Interviewer: The target is a leucine-rich repeat domain-containing protein from Skeletonema marinoi.

Target sequence: MIAAEYFTYTGRDDDIIPHDVTRVRVHKSVKVIPRRAFYGRRNIKEVVCDVGVETIEEEAFFGCISLRRLIMPGVKVVSDGAFCGCKALRYVECGELEIIGRSAFGGCKSLRSIDLPSAQIVKLFAFDWCEALANTKHSIAAY

Starting binder: MKKATIKQKDKNGEFKELLIINFKKPIIIIAYKLDKDGEFKEIAEFIIDKNKGSISGEKEGIEFKIEVE

Computed backbone of the complex, before any changes:
Amino acid sequence: MIAAEYFTYTGRDDDIIPHDVTRVRVHKSVKVIPRRAFYGRRNIKEVVCDVGVETIEEEAFFGCISLRRLIMPGVKVVSDGAFCGCKALRYVECGELEIIGRSAFGGCKSLRSIDLPSAQIVKLFAFDWCEALANTKHSIAAY
Amino acid sequence: MKKATIKQKDKNGEFKELLIINFKKPIIIIAYKLDKDGEFKEIAEFIIDKNKGSISGEKEGIEFKIEVE
Repeated sequence: MIAAEYFTYTGRDDDIIPHDVTRVRVHKSVKVIPRRAFYGRRNIKEVVCDVGVETIEEEAFFGCISLRRLIMPGVKVVSDGAFCGCKALRYVECGELEIIGRSAFGGCKSLRSIDLPSAQIVKLFAFDWCEALANTKHSIAAY
Repeated sequence: MKKATIKQKDKNGEFKELLIINFKKPIIIIAYKLDKDGEFKEIAEFIIDKNKGSISGEKEGIEFKIEVE
């Protein structure tokens, strides 16, 4: 058995994220994981953020269907849909999380509950926004 | 920590669980819908500051229930 090596995300725009990445480490130089940075990455099983990471923007990990373990000890804000559709997600470390965007954990069917000791604002979306967001965002997110 | 179970009534009249959170401090839960122009519209706001209880609200045909234990 060979332990999987972490892909180190540094936030550079010219970085090509290998399509077969299974474990992601977010480097300390990253304060903000940008919108859709890992959108639809089906093979990512683990994400570990440095304590310096403060914000996860809209849909950053939308549809990461294999993501099982999420470590984000310094993150204060997860934006709309950030982990929407992470249906395998079972372990989350987010002790500093204060603001949870609309459907940020929508469709996380394996997550019975989440510990949010620092939460101040939790935003919900009426009806299953994971489905609605995906449909709407195809039009809005077209570049 | 306290536990809040957030539910929404579906089209069959049954409350479906949306989210279970374990929390320590009073929290504000804000519910949104998408309007016809694609803009988010706030439809409900709940302040969760009690040790136990149920809070429910209905607006524009959308009904939420929050159970704290």

Every structure and binding effect discussed here is predicted, not measured.

The first mutant is Ile20Trp+Ile30Val. What happens?

Designer: Binder Ile20 rests on target Ser113, and both replaced residues form backbone hydrogen bonds with target strands. Predicted affinity is much lower, and no reliable complex emerges. Either replacement could disturb the strand pairing.

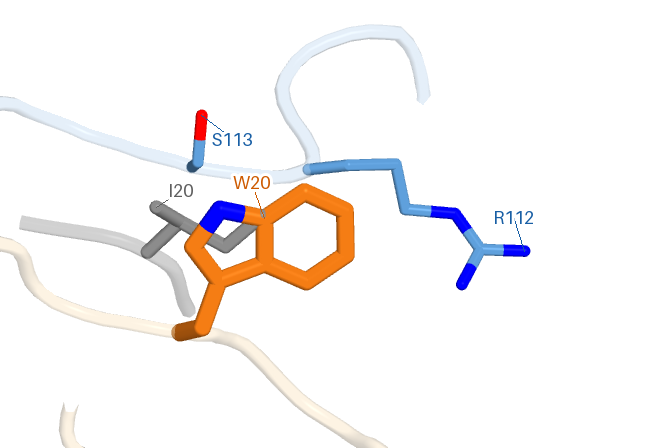
Ile20Trp beside target Arg112 and Ser113, with the old side chain gray, the new one orange and target residues blue. Each close-up shows one of several predicted models, with close polar atoms joined by dashes; some don't hold up in repeat predictions, and the text doesn't count them.

Interviewer: Back on the starting design, what about Ile6Ala+Phe23Ile+Lys33Arg+Leu34Phe?

Designer: Ile6 contacts target Leu124 and Leu34 meets target Phe125, while the other two only graze the surface. Predicted affinity drops steeply, leaving the binding mode uncertain. Shrinking Ile6 may remove useful hydrophobic packing.

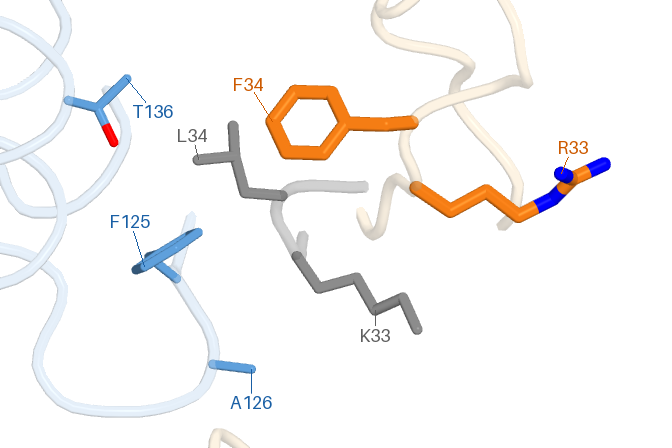
Leu34Phe and Lys33Arg, overlaid on the earlier pose, with target Phe125, Ala126 and Thr136.

Interviewer: And Ala4Met+Ala31Ile?

Designer: Ala4 has no lasting target contact, and Ala31 brushes target Leu124. Predicted affinity is higher, making this the current lead. Ile31 reaches target Ala126 and binder Tyr32 gains target Phe125, though binder Phe40 loses target Trp129. Isoleucine plausibly fills a gap, but Met4 may contribute too.

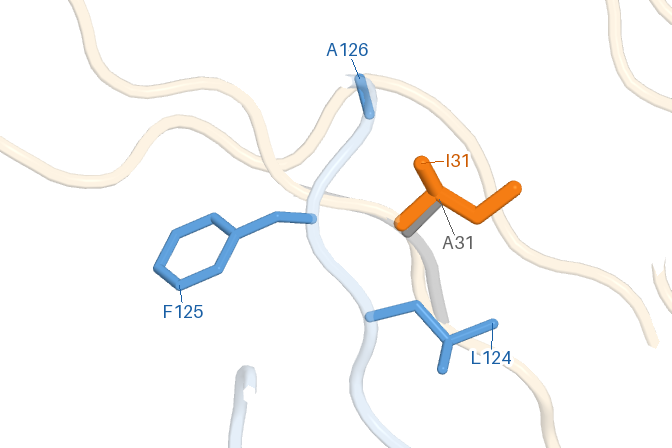
Ala31Ile with target Leu124, Phe125 and Ala126.

Interviewer: How does that lead take Ile21Pro+Asn22Lys+Phe40Leu?

Designer: Ile21 lies against target Leu116 and Val122, Asn22 hydrogen-bonds to target Ile114, Asp115 and Leu116, and Phe40 covers target Arg102 and Phe125. Predicted affinity is far lower, with no trustworthy placement. Proline lacks an amide hydrogen and may distort this pairing strand.

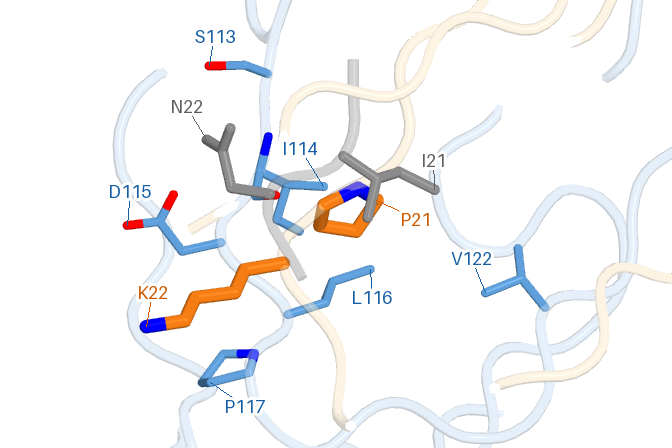
Ile21Pro and Asn22Lys, overlaid on the earlier pose, with target Ser113 through Pro117 and Val122.

Interviewer: What does Ile31Ser+Tyr32Val do?

Designer: Ile31 touches target Ala126, while Tyr32 spans target Arg102, Lys123 and Phe125. The mutant has much lower predicted affinity and no dependable pose. Both side chains shrink, probably giving up buried surface.

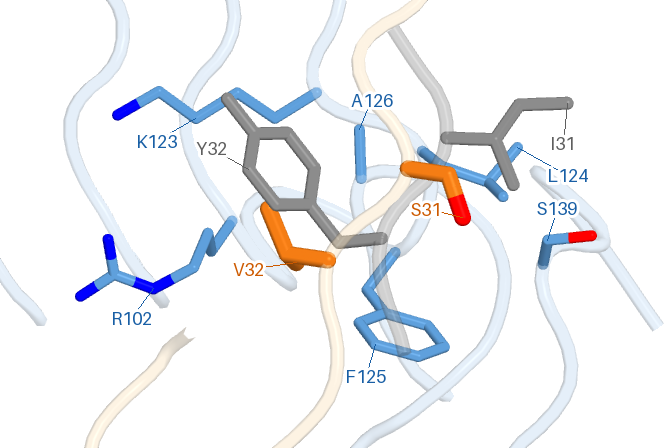
Tyr32Val and Ile31Ser near target Arg102 and Lys123 through Ala126.

Interviewer: Consider Leu18Phe+Ile31Pro.

Designer: Leu18 contacts target Trp129, and Ile31 target Ala126. Predicted affinity is lower. Both contacts disappear, Pro31 only skims target Leu124, and binder Ile21 loses target Val122. Gains elsewhere apparently cannot compensate, and proline may strain the strand.

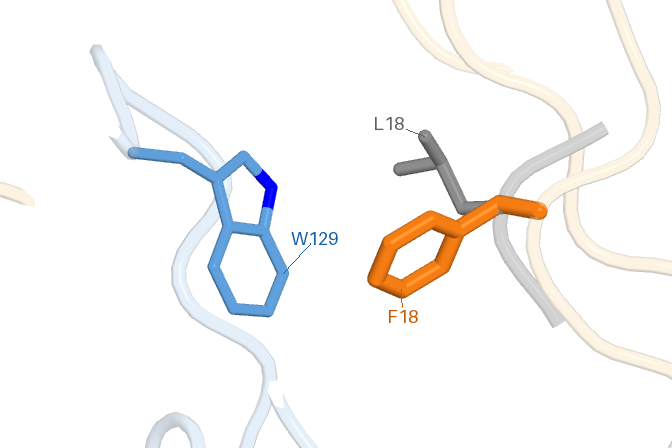
Leu18Phe with target Trp129.

Interviewer: What about Met1Glu+Leu19Asp+Ile30Val+Leu34Tyr?

Designer: Met1 sits on target Asp115 and Pro117, Leu19 grazes target Ile114, Ile30 pairs with target Val122 and Leu124, and Leu34 now meets target Thr136. Predicted affinity falls sharply. The complex is too uncertain to interpret, though acids near an aspartate and a hydrophobic residue could be costly.

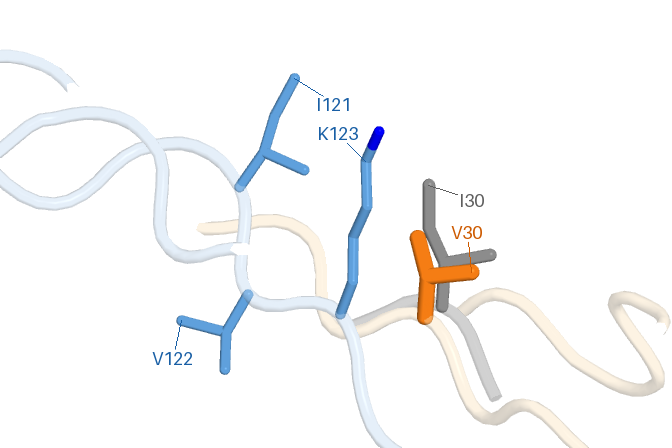
Ile30Val, overlaid on the earlier pose, with target Ile121, Val122 and Lys123.

Interviewer: And Glu17Asn+Ile20Asp+Tyr32Glu?

Designer: Glu17 forms a salt bridge with target Arg112, Ile20 touches target Ser113, and Tyr32 covers target Arg102, Lys123 and Phe125. Predicted affinity comes out lower. Glu32 bridges to target Arg102 and Asp20 adds a backbone bond to target Arg112, but the original bridge goes, as do position 32's links to target Phe125 and Ala126. The losses seem to outweigh the gains.

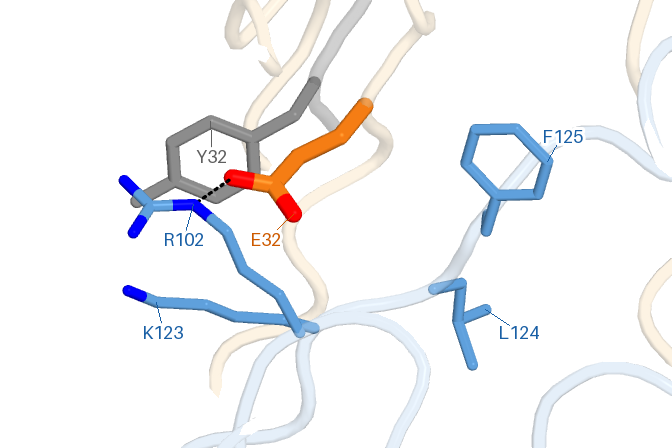
Tyr32Glu with target Arg102, Lys123, Leu124 and Phe125.

Interviewer: How does Ile20Trp+Ile28Glu fare?

Designer: Ile20 pairs with target Ile114, and Ile28 with target Gln120 and Val122. Predicted affinity is much lower. Those backbone bonds survive, Trp20 adds another, and only binder Leu34's contact with target Thr136 is lost. The contacts don't explain so large a drop.

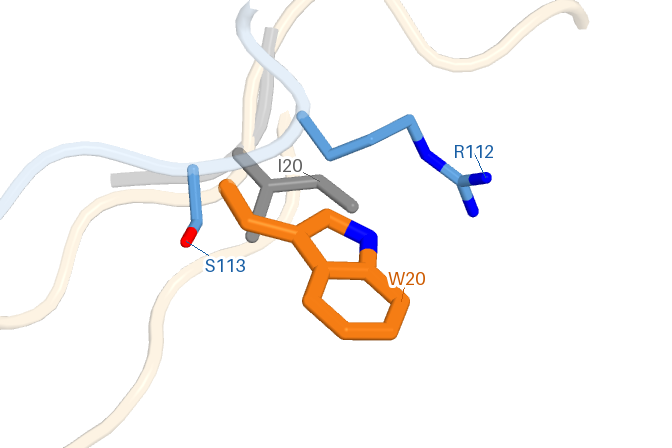
Ile20Trp with target Arg112 and Ser113.

Interviewer: What comes of Pro26Ala+Tyr32Asp?

Designer: Pro26 brushes target Ala119 and Gln120, and Tyr32 occupies its patch around target Phe125. This gives lower predicted affinity. Ala26 makes similar light contacts, while Asp32 forms a salt bridge with target Arg102 but loses target Lys123 and Phe125. Again, charge appears a poor substitute for the ring.

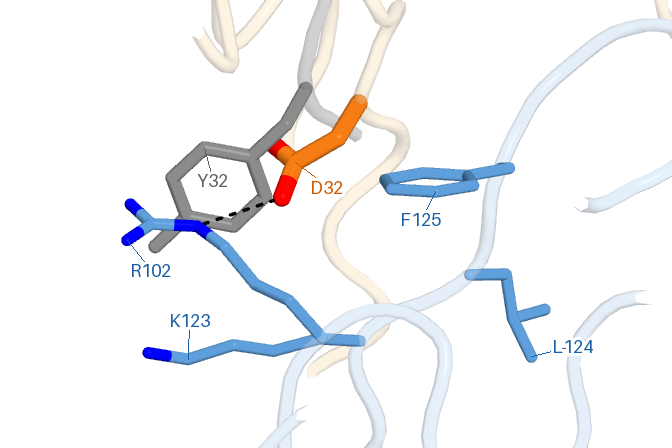
Tyr32Asp with target Arg102, Lys123, Leu124 and Phe125.

Interviewer: And Lys25Tyr+Ile27Tyr+Ile31Val+Phe40Tyr?

Designer: Lys25 skims target Pro117, Ile27 contacts target Ala119 and Val122, Ile31 target Ala126, and Phe40 target Arg102 and Phe125. Predicted affinity is far lower, without a credible pose. Crowding at 27 or reduced packing at 31 might contribute.

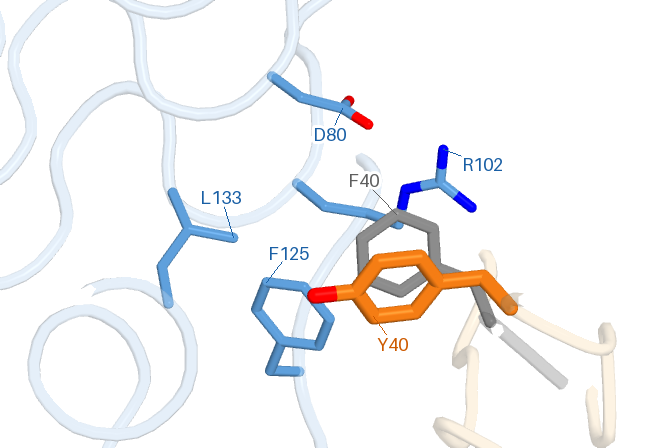
Phe40Tyr, overlaid on the earlier pose, with target Asp80, Arg102, Phe125 and Leu133.

Interviewer: What about Ile21Leu+Tyr32Ala?

Designer: Ile21 meets target Leu116 and Val122, and Tyr32 supplies both ring packing and backbone bonds. Predicted affinity is lower. Leu21 keeps its partners, whereas Ala32 keeps only the backbone bonds, so the missing ring is the likelier cause.

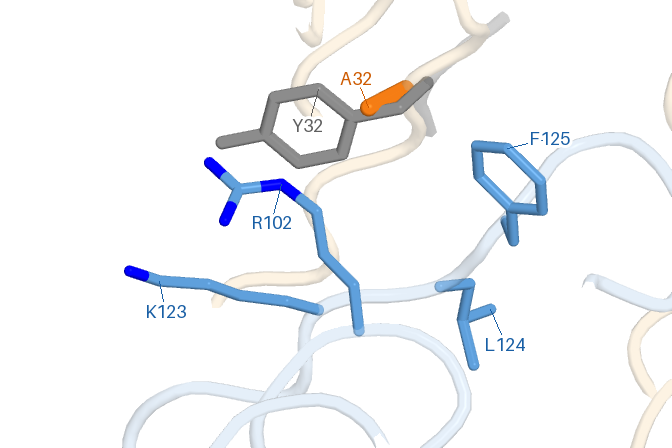
Tyr32Ala with target Arg102, Lys123, Leu124 and Phe125.

Interviewer: Take Ile20Thr+Phe40Pro+Phe64Met.

Designer: Ile20 touches target Ser113, Phe40 target Arg102 and Phe125, and Phe64 target Ala126. Predicted affinity is higher, and this becomes the current lead. Thr20 and Pro40 retain those contacts, Met64 lets go, and binder Ile31 gains target Leu124. Threonine suits strands and may suit a serine neighbor, but no replacement is tested alone.

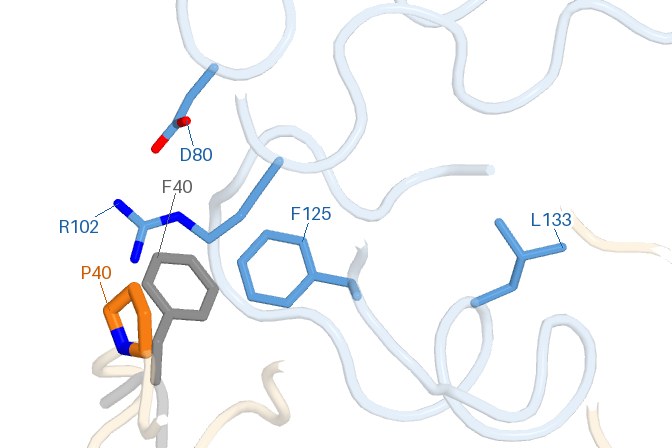
Phe40Pro with target Asp80, Arg102, Phe125 and Leu133.

Interviewer: What follows from Met1Leu+Leu19Asn+Phe23Ala+Ile31Val?

Designer: Met1 contacts target Asp115 and Pro117, and Ile31 target Leu124 and Ala126. Leu19 and Phe23 lightly touch hydrophobic target residues. Predicted affinity is much lower, and the binder's placement is uncertain. Removing this much nonpolar bulk may weaken both fold and interface.

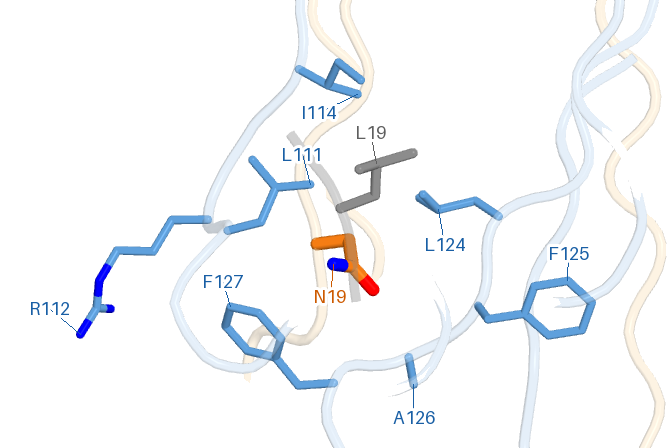
Leu19Asn near target Leu111, Ile114, Leu124 and Phe127.

Interviewer: And Lys25Ile+Ile29Trp+Lys33Ile?

Designer: Ile29 rests on target Val122, while both lysines make only glancing contact. Predicted affinity plunges, and no reliable arrangement is found. Tryptophan may be too large here, although losing two charges could also matter.

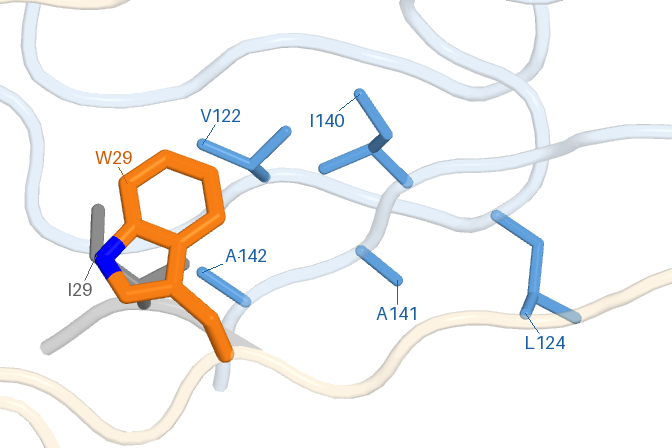
Ile29Trp with target Val122, Leu124 and Ile140 through Ala142.

Interviewer: How about Met1Leu+Lys24Phe?

Designer: Both original residues touch target Pro117, and Met1 also meets target Asp115. Predicted affinity is lower. The same contacts persist, so they offer no explanation.

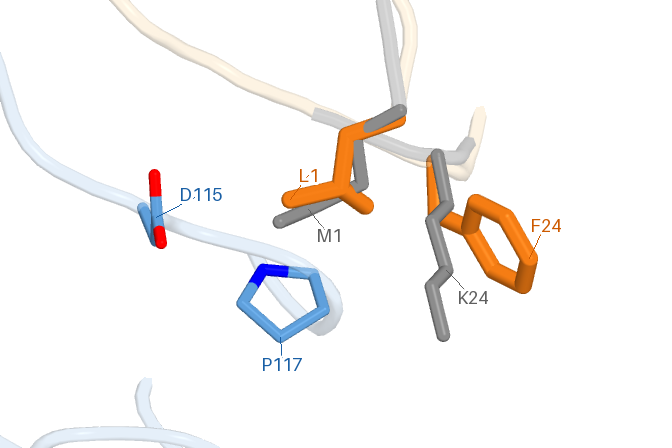
Met1Leu and Lys24Phe with target Asp115 and Pro117.

Interviewer: What does Ile30Leu+Ala44Leu+Gly53Lys+Glu60Asp do?

Designer: Ile30 leans on target Ile121 and pairs with target Val122 and Leu124. The others have no sustained target contact. Predicted affinity is higher, so this becomes the current lead. Leu30 keeps the backbone bonds and shifts its packing to target Lys123. That may fit better, or the other replacements, still off the interface, may help the fold.

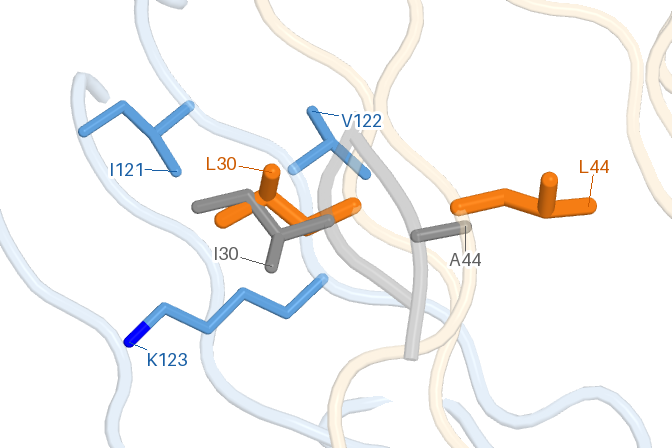
Ile30Leu and Ala44Leu with target Ile121, Val122 and Lys123.

Interviewer: Which design is best overall?

Designer: That one, with much higher predicted affinity than the start. It carries Ala4Met+Ile20Thr+Ile30Leu+Ala31Ile+Phe40Pro+Ala44Leu+Gly53Lys+Glu60Asp+Phe64Met.

Final binder: MKKMTIKQKDKNGEFKELLTINFKKPIIILIYKLDKDGEPKEILEFIIDKNKKSISGEKDGIEMKIEVE

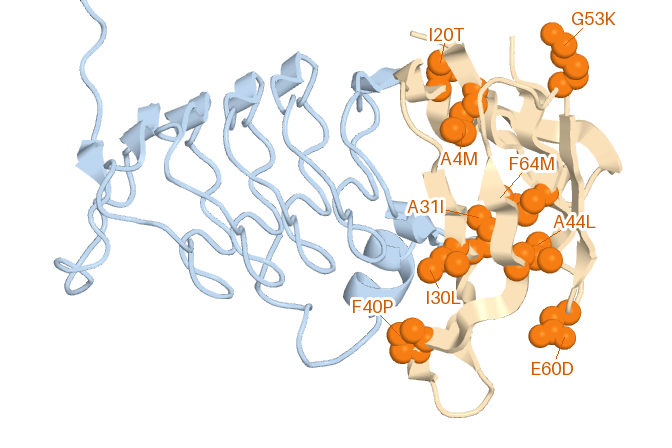
The final complex, with the target pale blue, the binder pale orange and side chains that differ from the start as orange spheres.

Interviewer: So what does this target want from a binder?

Designer: The predictions favor two stretches of backbone pairing: binder positions 20 and 22 with target Ile114 and Leu116, and binder positions 28, 30 and 32 along target Gln120 to Ala126. Aliphatic side chains at binder positions 21, 27, 29 and 31 cover the adjoining hydrophobic surface. Tyrosine is favored at 32, lying across target Arg102, Lys123 and Phe125. On the binder, threonine fits at 20, leucine at 30 and proline at 40, while Asn22 adds side-chain hydrogen bonds and Met1 and Lys24 cover target Pro117.

They argue against proline in the pairing strands, tryptophan at 20 or 29, small or acidic residues at 32, polar residues at 19, and shrinking Ile31. Since every mutant combines replacements, each of these single-position preferences remains an inference.